Q: What surface does this 65-residue minibinder cover on its target, a DUF4304 domain-containing protein from the Terrabacteria group?

Target: MIGSPEVNKIIRKILSPVLRGNGFDKVKTRNNWADRDPCIWVLNIRAVKPHSFPSVSVSVWLGIYYKFISPDIPGRLLVDTDKDGKLIPKEWMCHIRNHLVLAELDQSKYTKSLRSSAEANRNDIWWIEPDGSNLEDVIHDIKIAFFNSRNSVV

Starting binder: KLKIKFNFEGEEYEITEDSILAYLEANADFENPVLEARKVTGKDDDDDDDDELIEIPLDLVLELI

Here is the predicted structure of the unmutated complex.
Amino acid sequence: MIGSPEVNKIIRKILSPVLRGNGFDKVKTRNNWADRDPCIWVLNIRAVKPHSFPSVSVSVWLGIYYKFISPDIPGRLLVDTDKDGKLIPKEWMCHIRNHLVLAELDQSKYTKSLRSSAEANRNDIWWIEPDGSNLEDVIHDIKIAFFNSRNSVV
Amino acid sequence: KLKIKFNFEGEEYEITEDSILAYLEANADFENPVLEARKVTGKDDDDDDDDELIEIPLDLVLELI
């Protein structure tokens, strides 16, 4: 049965290199930063297994953190820096926060015994089969969704 | 700083600090809030997390702590 560590491994194999080639200067599997002065783009890739569900869910957020805005919520006082002094805000600290949505992947063939029909219709969550059979297809769709979101950010 | 640990289905988990902080900043909008927890393995890594991550309802965490 596939868990989040296996999903993260494939993210590092397929998606992380794409991010490095597209302006992300600090790439960790779950959190990825692109310094685009005067802002920082944060791509958060959240692979987790719901406690009562055998499939890993993956949600992806693109956040934009504006360096010139004074902290306006308590959490922004806690923005961390890496060892080089570079700001590494969390996605939830960002001033603009958007879900990525399914790009081309058809999840209609996912087993109904594992999901409710409401979850089957969501376009903001990717579901990994318990055996990992669709894992690479999902990560490739996230890549497409990333390029779609990048082109729409102003 | 704050560490919240619990046992679930024979494994030990720790609520991620990021999940606690995100919940506190955005708690008004959730009908059934969930938290993120990582499986405790004793390994100490950077930001990259090789541990299994689960989503678990806040209500269930409160019952287990």

A: It covers the target's N-terminal helix, a strand running from R46 to P50, and nearby patches around R30 and W92. All structures and binding outcomes here are computed, not measured. Below, mutated residues are the binder's and their contact partners are the target's.

Q: The first variant is D18E/L24Y/L60F, written D18->E/L24->Y/L60->F. In the first helix, D18 grazes K90 and W92, and L24 has no steady partner; in the second, L60 brushes H51. Where does it stand against the starting design?

A: Behind it in predicted binding. No reliable pose emerges, so contacts cannot explain the drop.

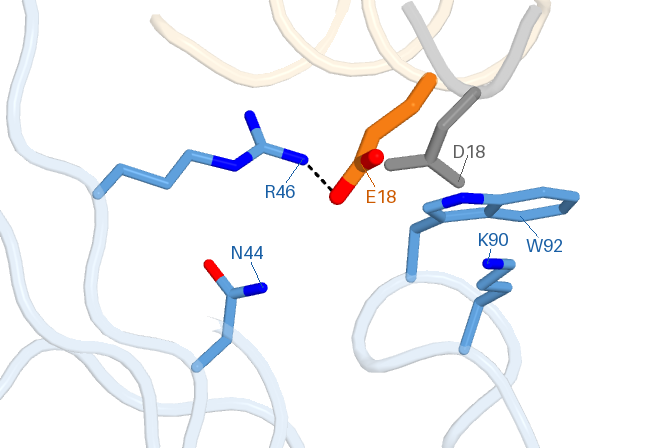
D18->E near target K90 and W92, with the old side chain gray, the new one orange and target residues blue. Here and below, any dashes link polar atoms that lie close in one sampled model; the discussion ignores those that don't recur across predictions.

Q: Next is E36->K/D46->G/D51->P. Strand residue E36 forms salt bridges with R30 and R46, while loop residues D46 and D51 skim K28 and S4/P5, respectively. Does predicted binding match, exceed or fall short of the running best?

A: It falls far short, with no dependable pose. Lysine facing arginines plausibly brings repulsion, though the loop mutations may contribute.

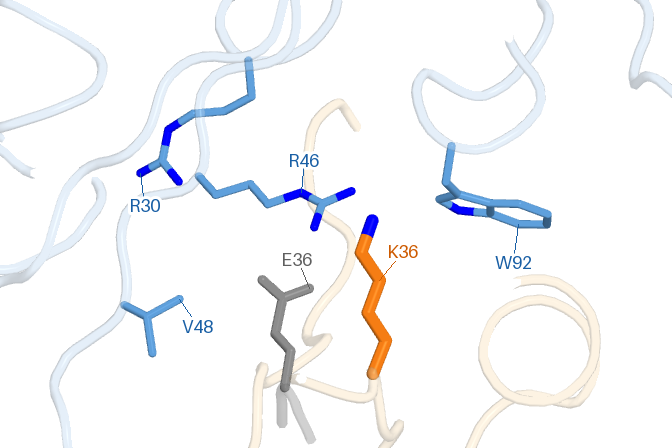
E36->K with target R30, R46, V48 and W92.

Q: Take D47->W/L53->N. Loop residue D47 has no steady partner; strand residue L53 rests on V48 and makes backbone hydrogen bonds to S4 and K49. True or false: this variant is predicted to outperform the running best.

A: False, it would underperform by far. The pose is uncertain, and neither mutation can be singled out.

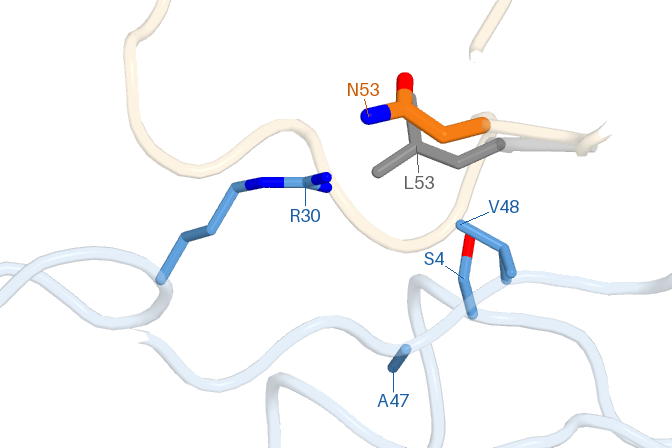
L53->N laid onto the earlier pose, with target S4, R30, A47 and V48.

Q: In the loop, D48 contacts K28 and T29, and E52 touches P5. Strand residue E55 forms a salt bridge with R46 and pairs its backbone with K49 and H51. Does D48->L/E52->S/E55->R improve recognition?

A: No, predicted recognition worsens sharply, and the binder cannot be placed reliably. Removing acids and adding arginine probably suits this basic surface poorly.

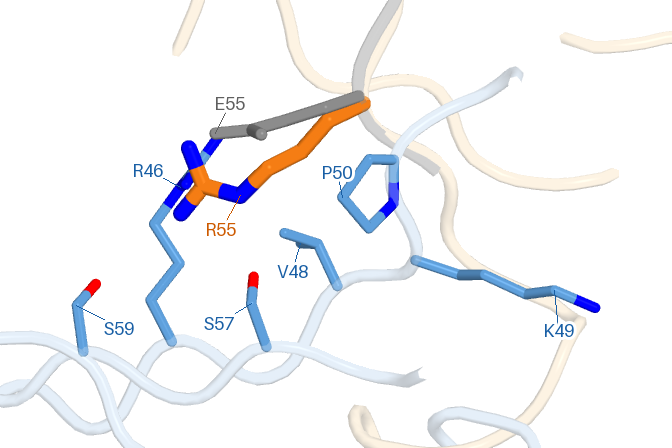
E55->R laid onto the earlier pose, near target R46, V48, K49 and P50.

Q: Helix residue A22 touches W92, and E52 touches P5. Does A22->L/E52->L give better affinity than the running best?

A: No, predicted affinity is poorer. Without a trustworthy pose, the cause stays open.

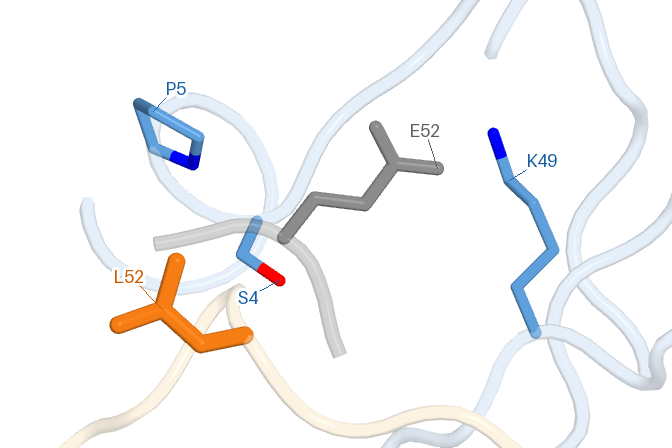
E52->L with target S4, P5 and K49.

Q: With A22 still against W92 and L53 against V48, is binding gained or reduced with A22->M/L53->Y?

A: Gained, by prediction, making this the running best. M22 keeps the W92 contact, Y53 keeps the backbone bonds and also reaches R30, and binder L60 settles against target H51. The larger side chains may fill the interface better, though their shares are unknown.

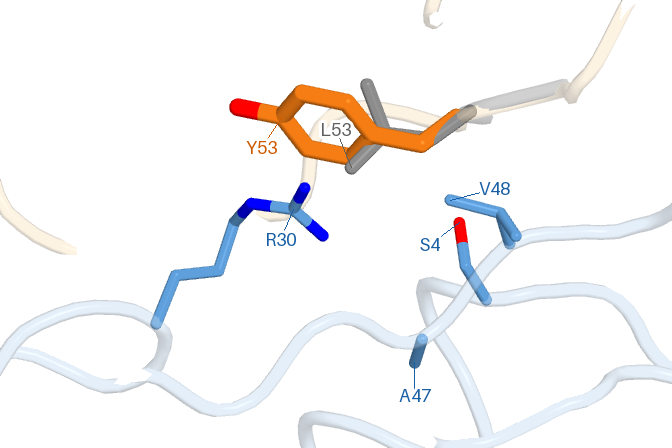
L53->Y with target S4, R30, A47 and V48.

Q: F8, in the first strand, touches H51. In the first helix, L21 lies against L78 and W92, and A26 has no steady partner. Where does F8->L/L21->N/A26->D stand relative to the running best?

A: Ahead in the predictions, so it carries forward. L8 still meets H51 and N21 still meets W92, while D26 forms salt bridges with R46 and R97. Binder E25 gains a backbone hydrogen bond to target R97, though binder I56 and P57 leave H51. The new charge pairing is a likely contributor.

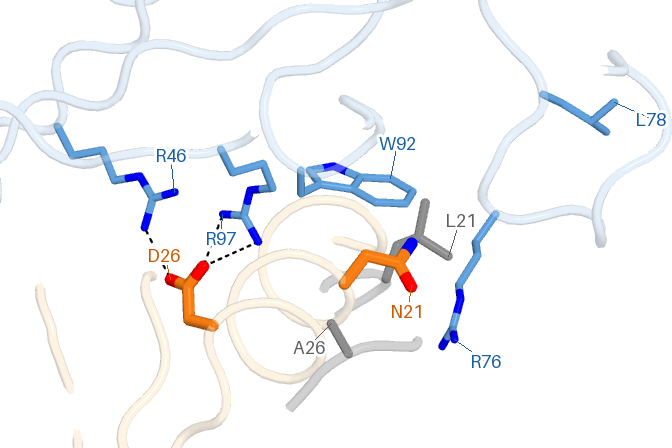
L21->N and A26->D near target R46, L78, W92 and R97.

Q: D18 now forms a salt bridge with K90, as D26 does with R46 and R97. Does D18->E/D26->M retain, exceed or fall short of the running best's binding?

A: It is predicted to fall short. E18 touches W92 instead of K90, M26 finds no steady partner, and binder E25 loses target W92 and R97. The missing salt bridges probably matter, but the two mutations are not separated.

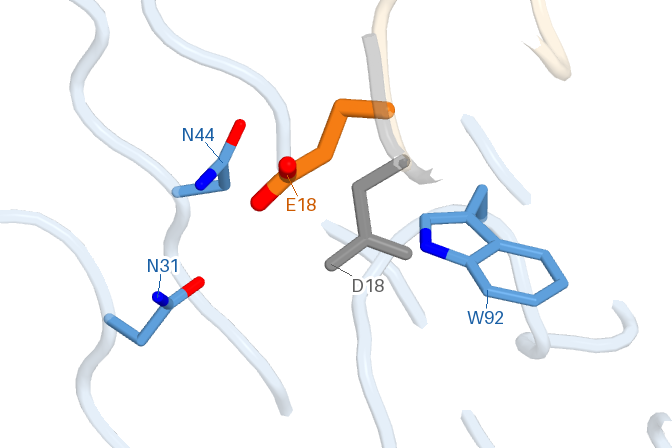
D18->E with the old binder laid onto the new pose, near target N31, N44 and W92.

Q: In the loop, D49 hydrogen-bonds to N8, R12 and T29, while D51 grazes S4, P5 and N8. True or false: D49->A/D51->A would outperform the running best.

A: True, as modelled, and it becomes the running best. A49 nestles against N8 and T29, keeping its backbone bond to N8, and A51's backbone bonds to S4. Binder D45 gains a salt bridge with target K28, and binder D47 meets K28 and R30. Thinning the crowded acids may let the loop settle.

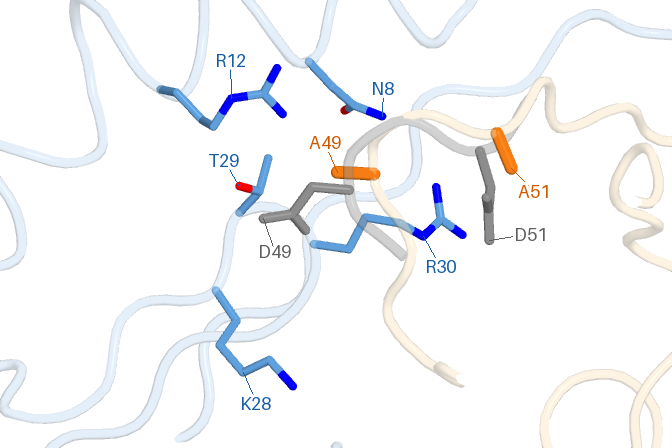
D49->A and D51->A with target N8, R12, K28, T29 and R30.

Q: Helix residue E25 touches W92 and makes a backbone bond to R97; loop residue D46 skims K90. Does E25->V/D46->E improve recognition?

A: No, predicted recognition is about the same, and the running best stays. V25 keeps both partners. E46 pairs with K90 but approaches the like-charged D80, while binder D45 and D47 lose their contacts. Gains and losses may cancel.

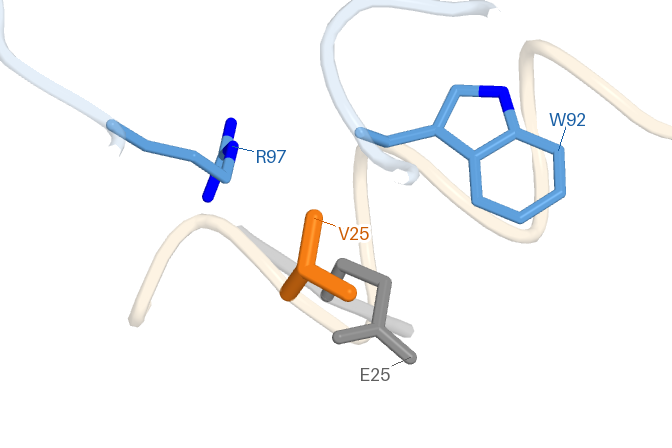
E25->V with target W92 and R97.

Q: E25 has those same partners, and Y53 lies against R30 and V48. Does E25->M/Y53->N give better affinity?

A: No, predicted affinity is about equal, so neither mutation is kept. M25 preserves E25's contacts. N53 loses R30 but keeps V48 and the backbone bonds, although binder A51 lets go of target S4. The aromatic ring appears dispensable here.

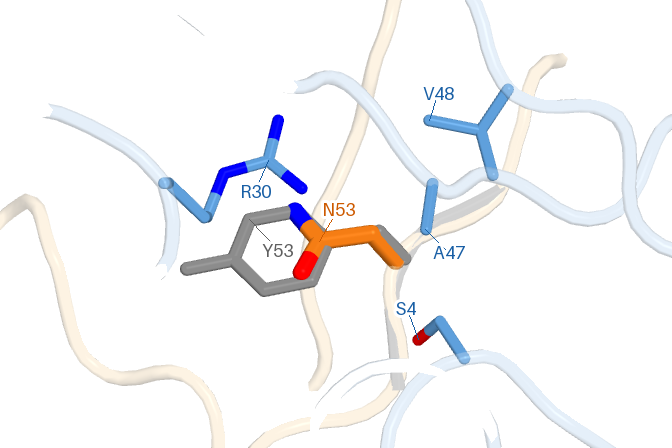
Y53->N with target S4, R30, A47 and V48.

Q: E52 touches G3 and bonds to S4, close to the acidic E6. E55 rests on V48, its backbone paired with K49 and H51. Is binding gained or reduced with E52->T/E55->T?

A: Neither; predicted binding is essentially unchanged, and the running best stands. T52 only brushes S4 and P5, perhaps trading a bond for less repulsion. T55 keeps E55's contacts, so an acid seems unnecessary there.

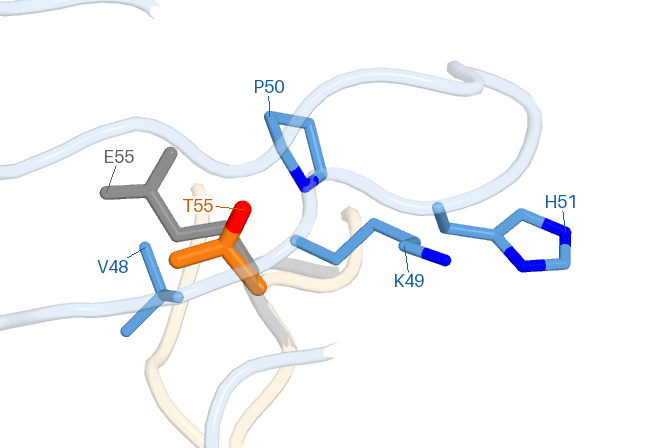
E55->T with target V48, K49, P50 and H51.

Q: M22 now lies against R46 and W92, with E55 still on V48. Where does M22->F/E55->I stand?

A: Far behind the running best in predicted binding. The pose shifts: I55 keeps the strand pairing and adds P50, but F22 loses W92. Binder E25 loses target W92 and R97, and binder D26 loses R46. A rigid ring may dislodge the helix, though I55 could share responsibility.

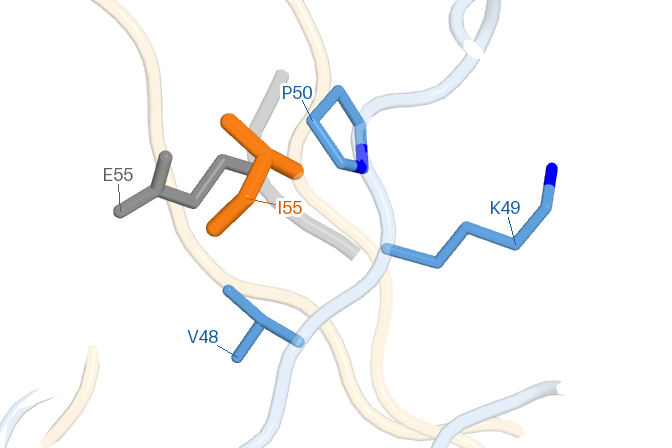
E55->I with target V48, K49 and P50.

Q: D47 touches K28 and R30, and E55 pairs with the target strand. Does D47->Y/E55->N retain, exceed or fall short of the running best's binding?

A: It falls far short in the predictions. N55 keeps E55's contacts, but Y47 moves to N31, W33, I88 and K90. Binder D45, A49 and A51 lose contacts with target K28, N8 and S4, respectively. Bulk at 47 may pull the loop out of place, consistent with the tryptophan variant, though neither ring is tested alone.

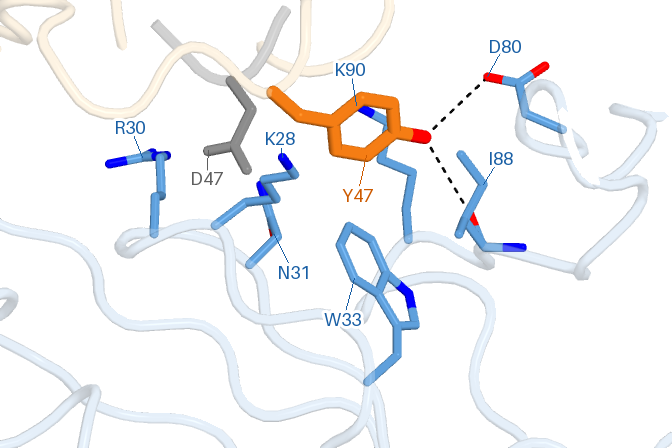
D47->Y near target K28, R30, N31, W33, I88 and K90.

Q: M22 spans R46 and W92, and Y53 spans R30 and V48. True or false: reverting them with M22->A/Y53->L would outperform the running best.

A: False, it is predicted to underperform by far. A22 loses R46 and L53 loses V48. Despite some new contacts elsewhere, binder E25 loses target R97 and binder D26 loses R46. Since the Y53->N variant holds level, losing methionine is the likelier cause.

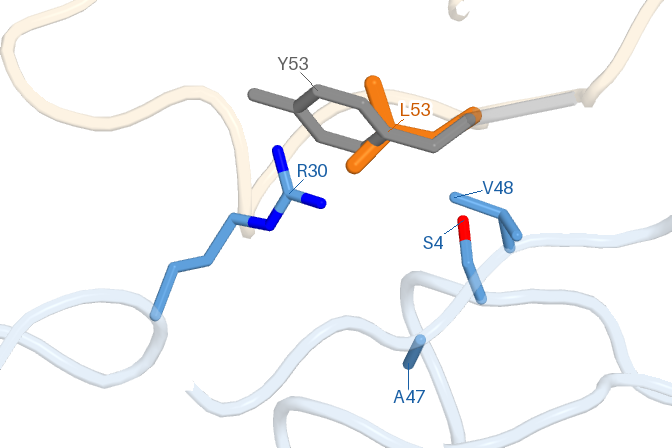
Y53->L with target S4, R30, A47 and V48.

Q: D18 touches K90 and hydrogen-bonds to W92, E52 bonds to S4, and strand residue I54 grazes V48 and K49. Does D18->T/E52->I/I54->R improve recognition?

A: No, predicted recognition worsens. R54 bonds to K49's backbone, but T18 only skims its partners and I52 touches P5 instead. Binder D50 loses its salt bridge with target R12, and binder A51 its bond to S4. The lost polar contacts may outweigh the new one.

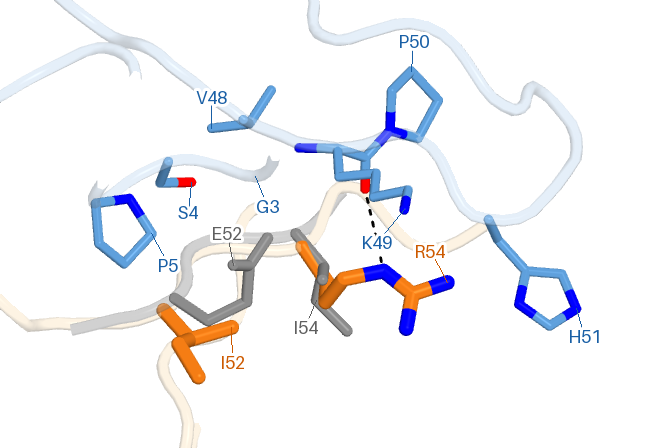
E52->I and I54->R near target S4, P5, V48, K49 and H51.

Q: Which design comes out best overall?

A: The one carrying F8->L/L21->N/A22->M/A26->D/D49->A/D51->A/L53->Y. Its predicted binding is far better than the start's, with a confidently modelled interface.

Final binder: KLKIKFNLEGEEYEITEDSINMYLEDNADFENPVLEARKVTGKDDDDDADAEYIEIPLDLVLELI

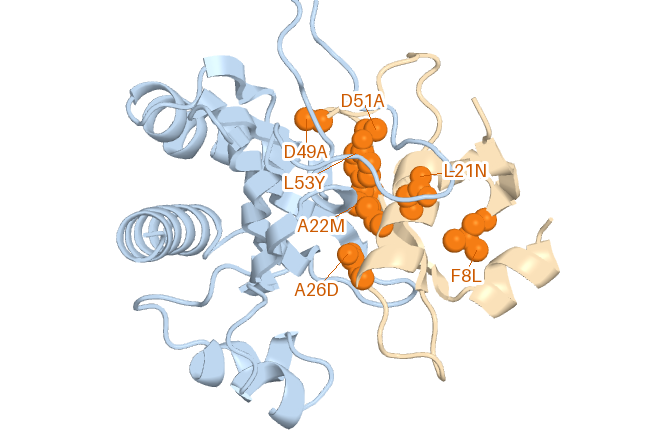
The final complex, target pale blue and binder pale orange, with side chains that differ from the start as orange spheres.

Q: What does this target want from a binder?

A: The predictions favor backbone pairing from binder positions 53 and 55 to target K49 and H51. Side chains there have some latitude: variants with asparagine at 53 or threonine at 55 hold level, although those with arginine, isoleucine or asparagine at 55 fall far behind. Binder L8, P57 and L60 supply nonpolar contact with target H51.

On the binder's first helix, they favor flexible methionine at 22 against target R46 and W92, and aspartate at 18 beside K90 and W92. Position 25 tolerates valine or methionine.

They also favor acids facing the target's basic residues: binder D26 at R46 and R97, E36 at R30, D45 at K28 and D50 at R12, with small alanines at 49 and 51 near the target's N-terminal helix.

They argue against positive charge at 36 or 55, large aromatics at 22 or 47, and replacing D18 or D26, although each caution rests on variants with several mutations.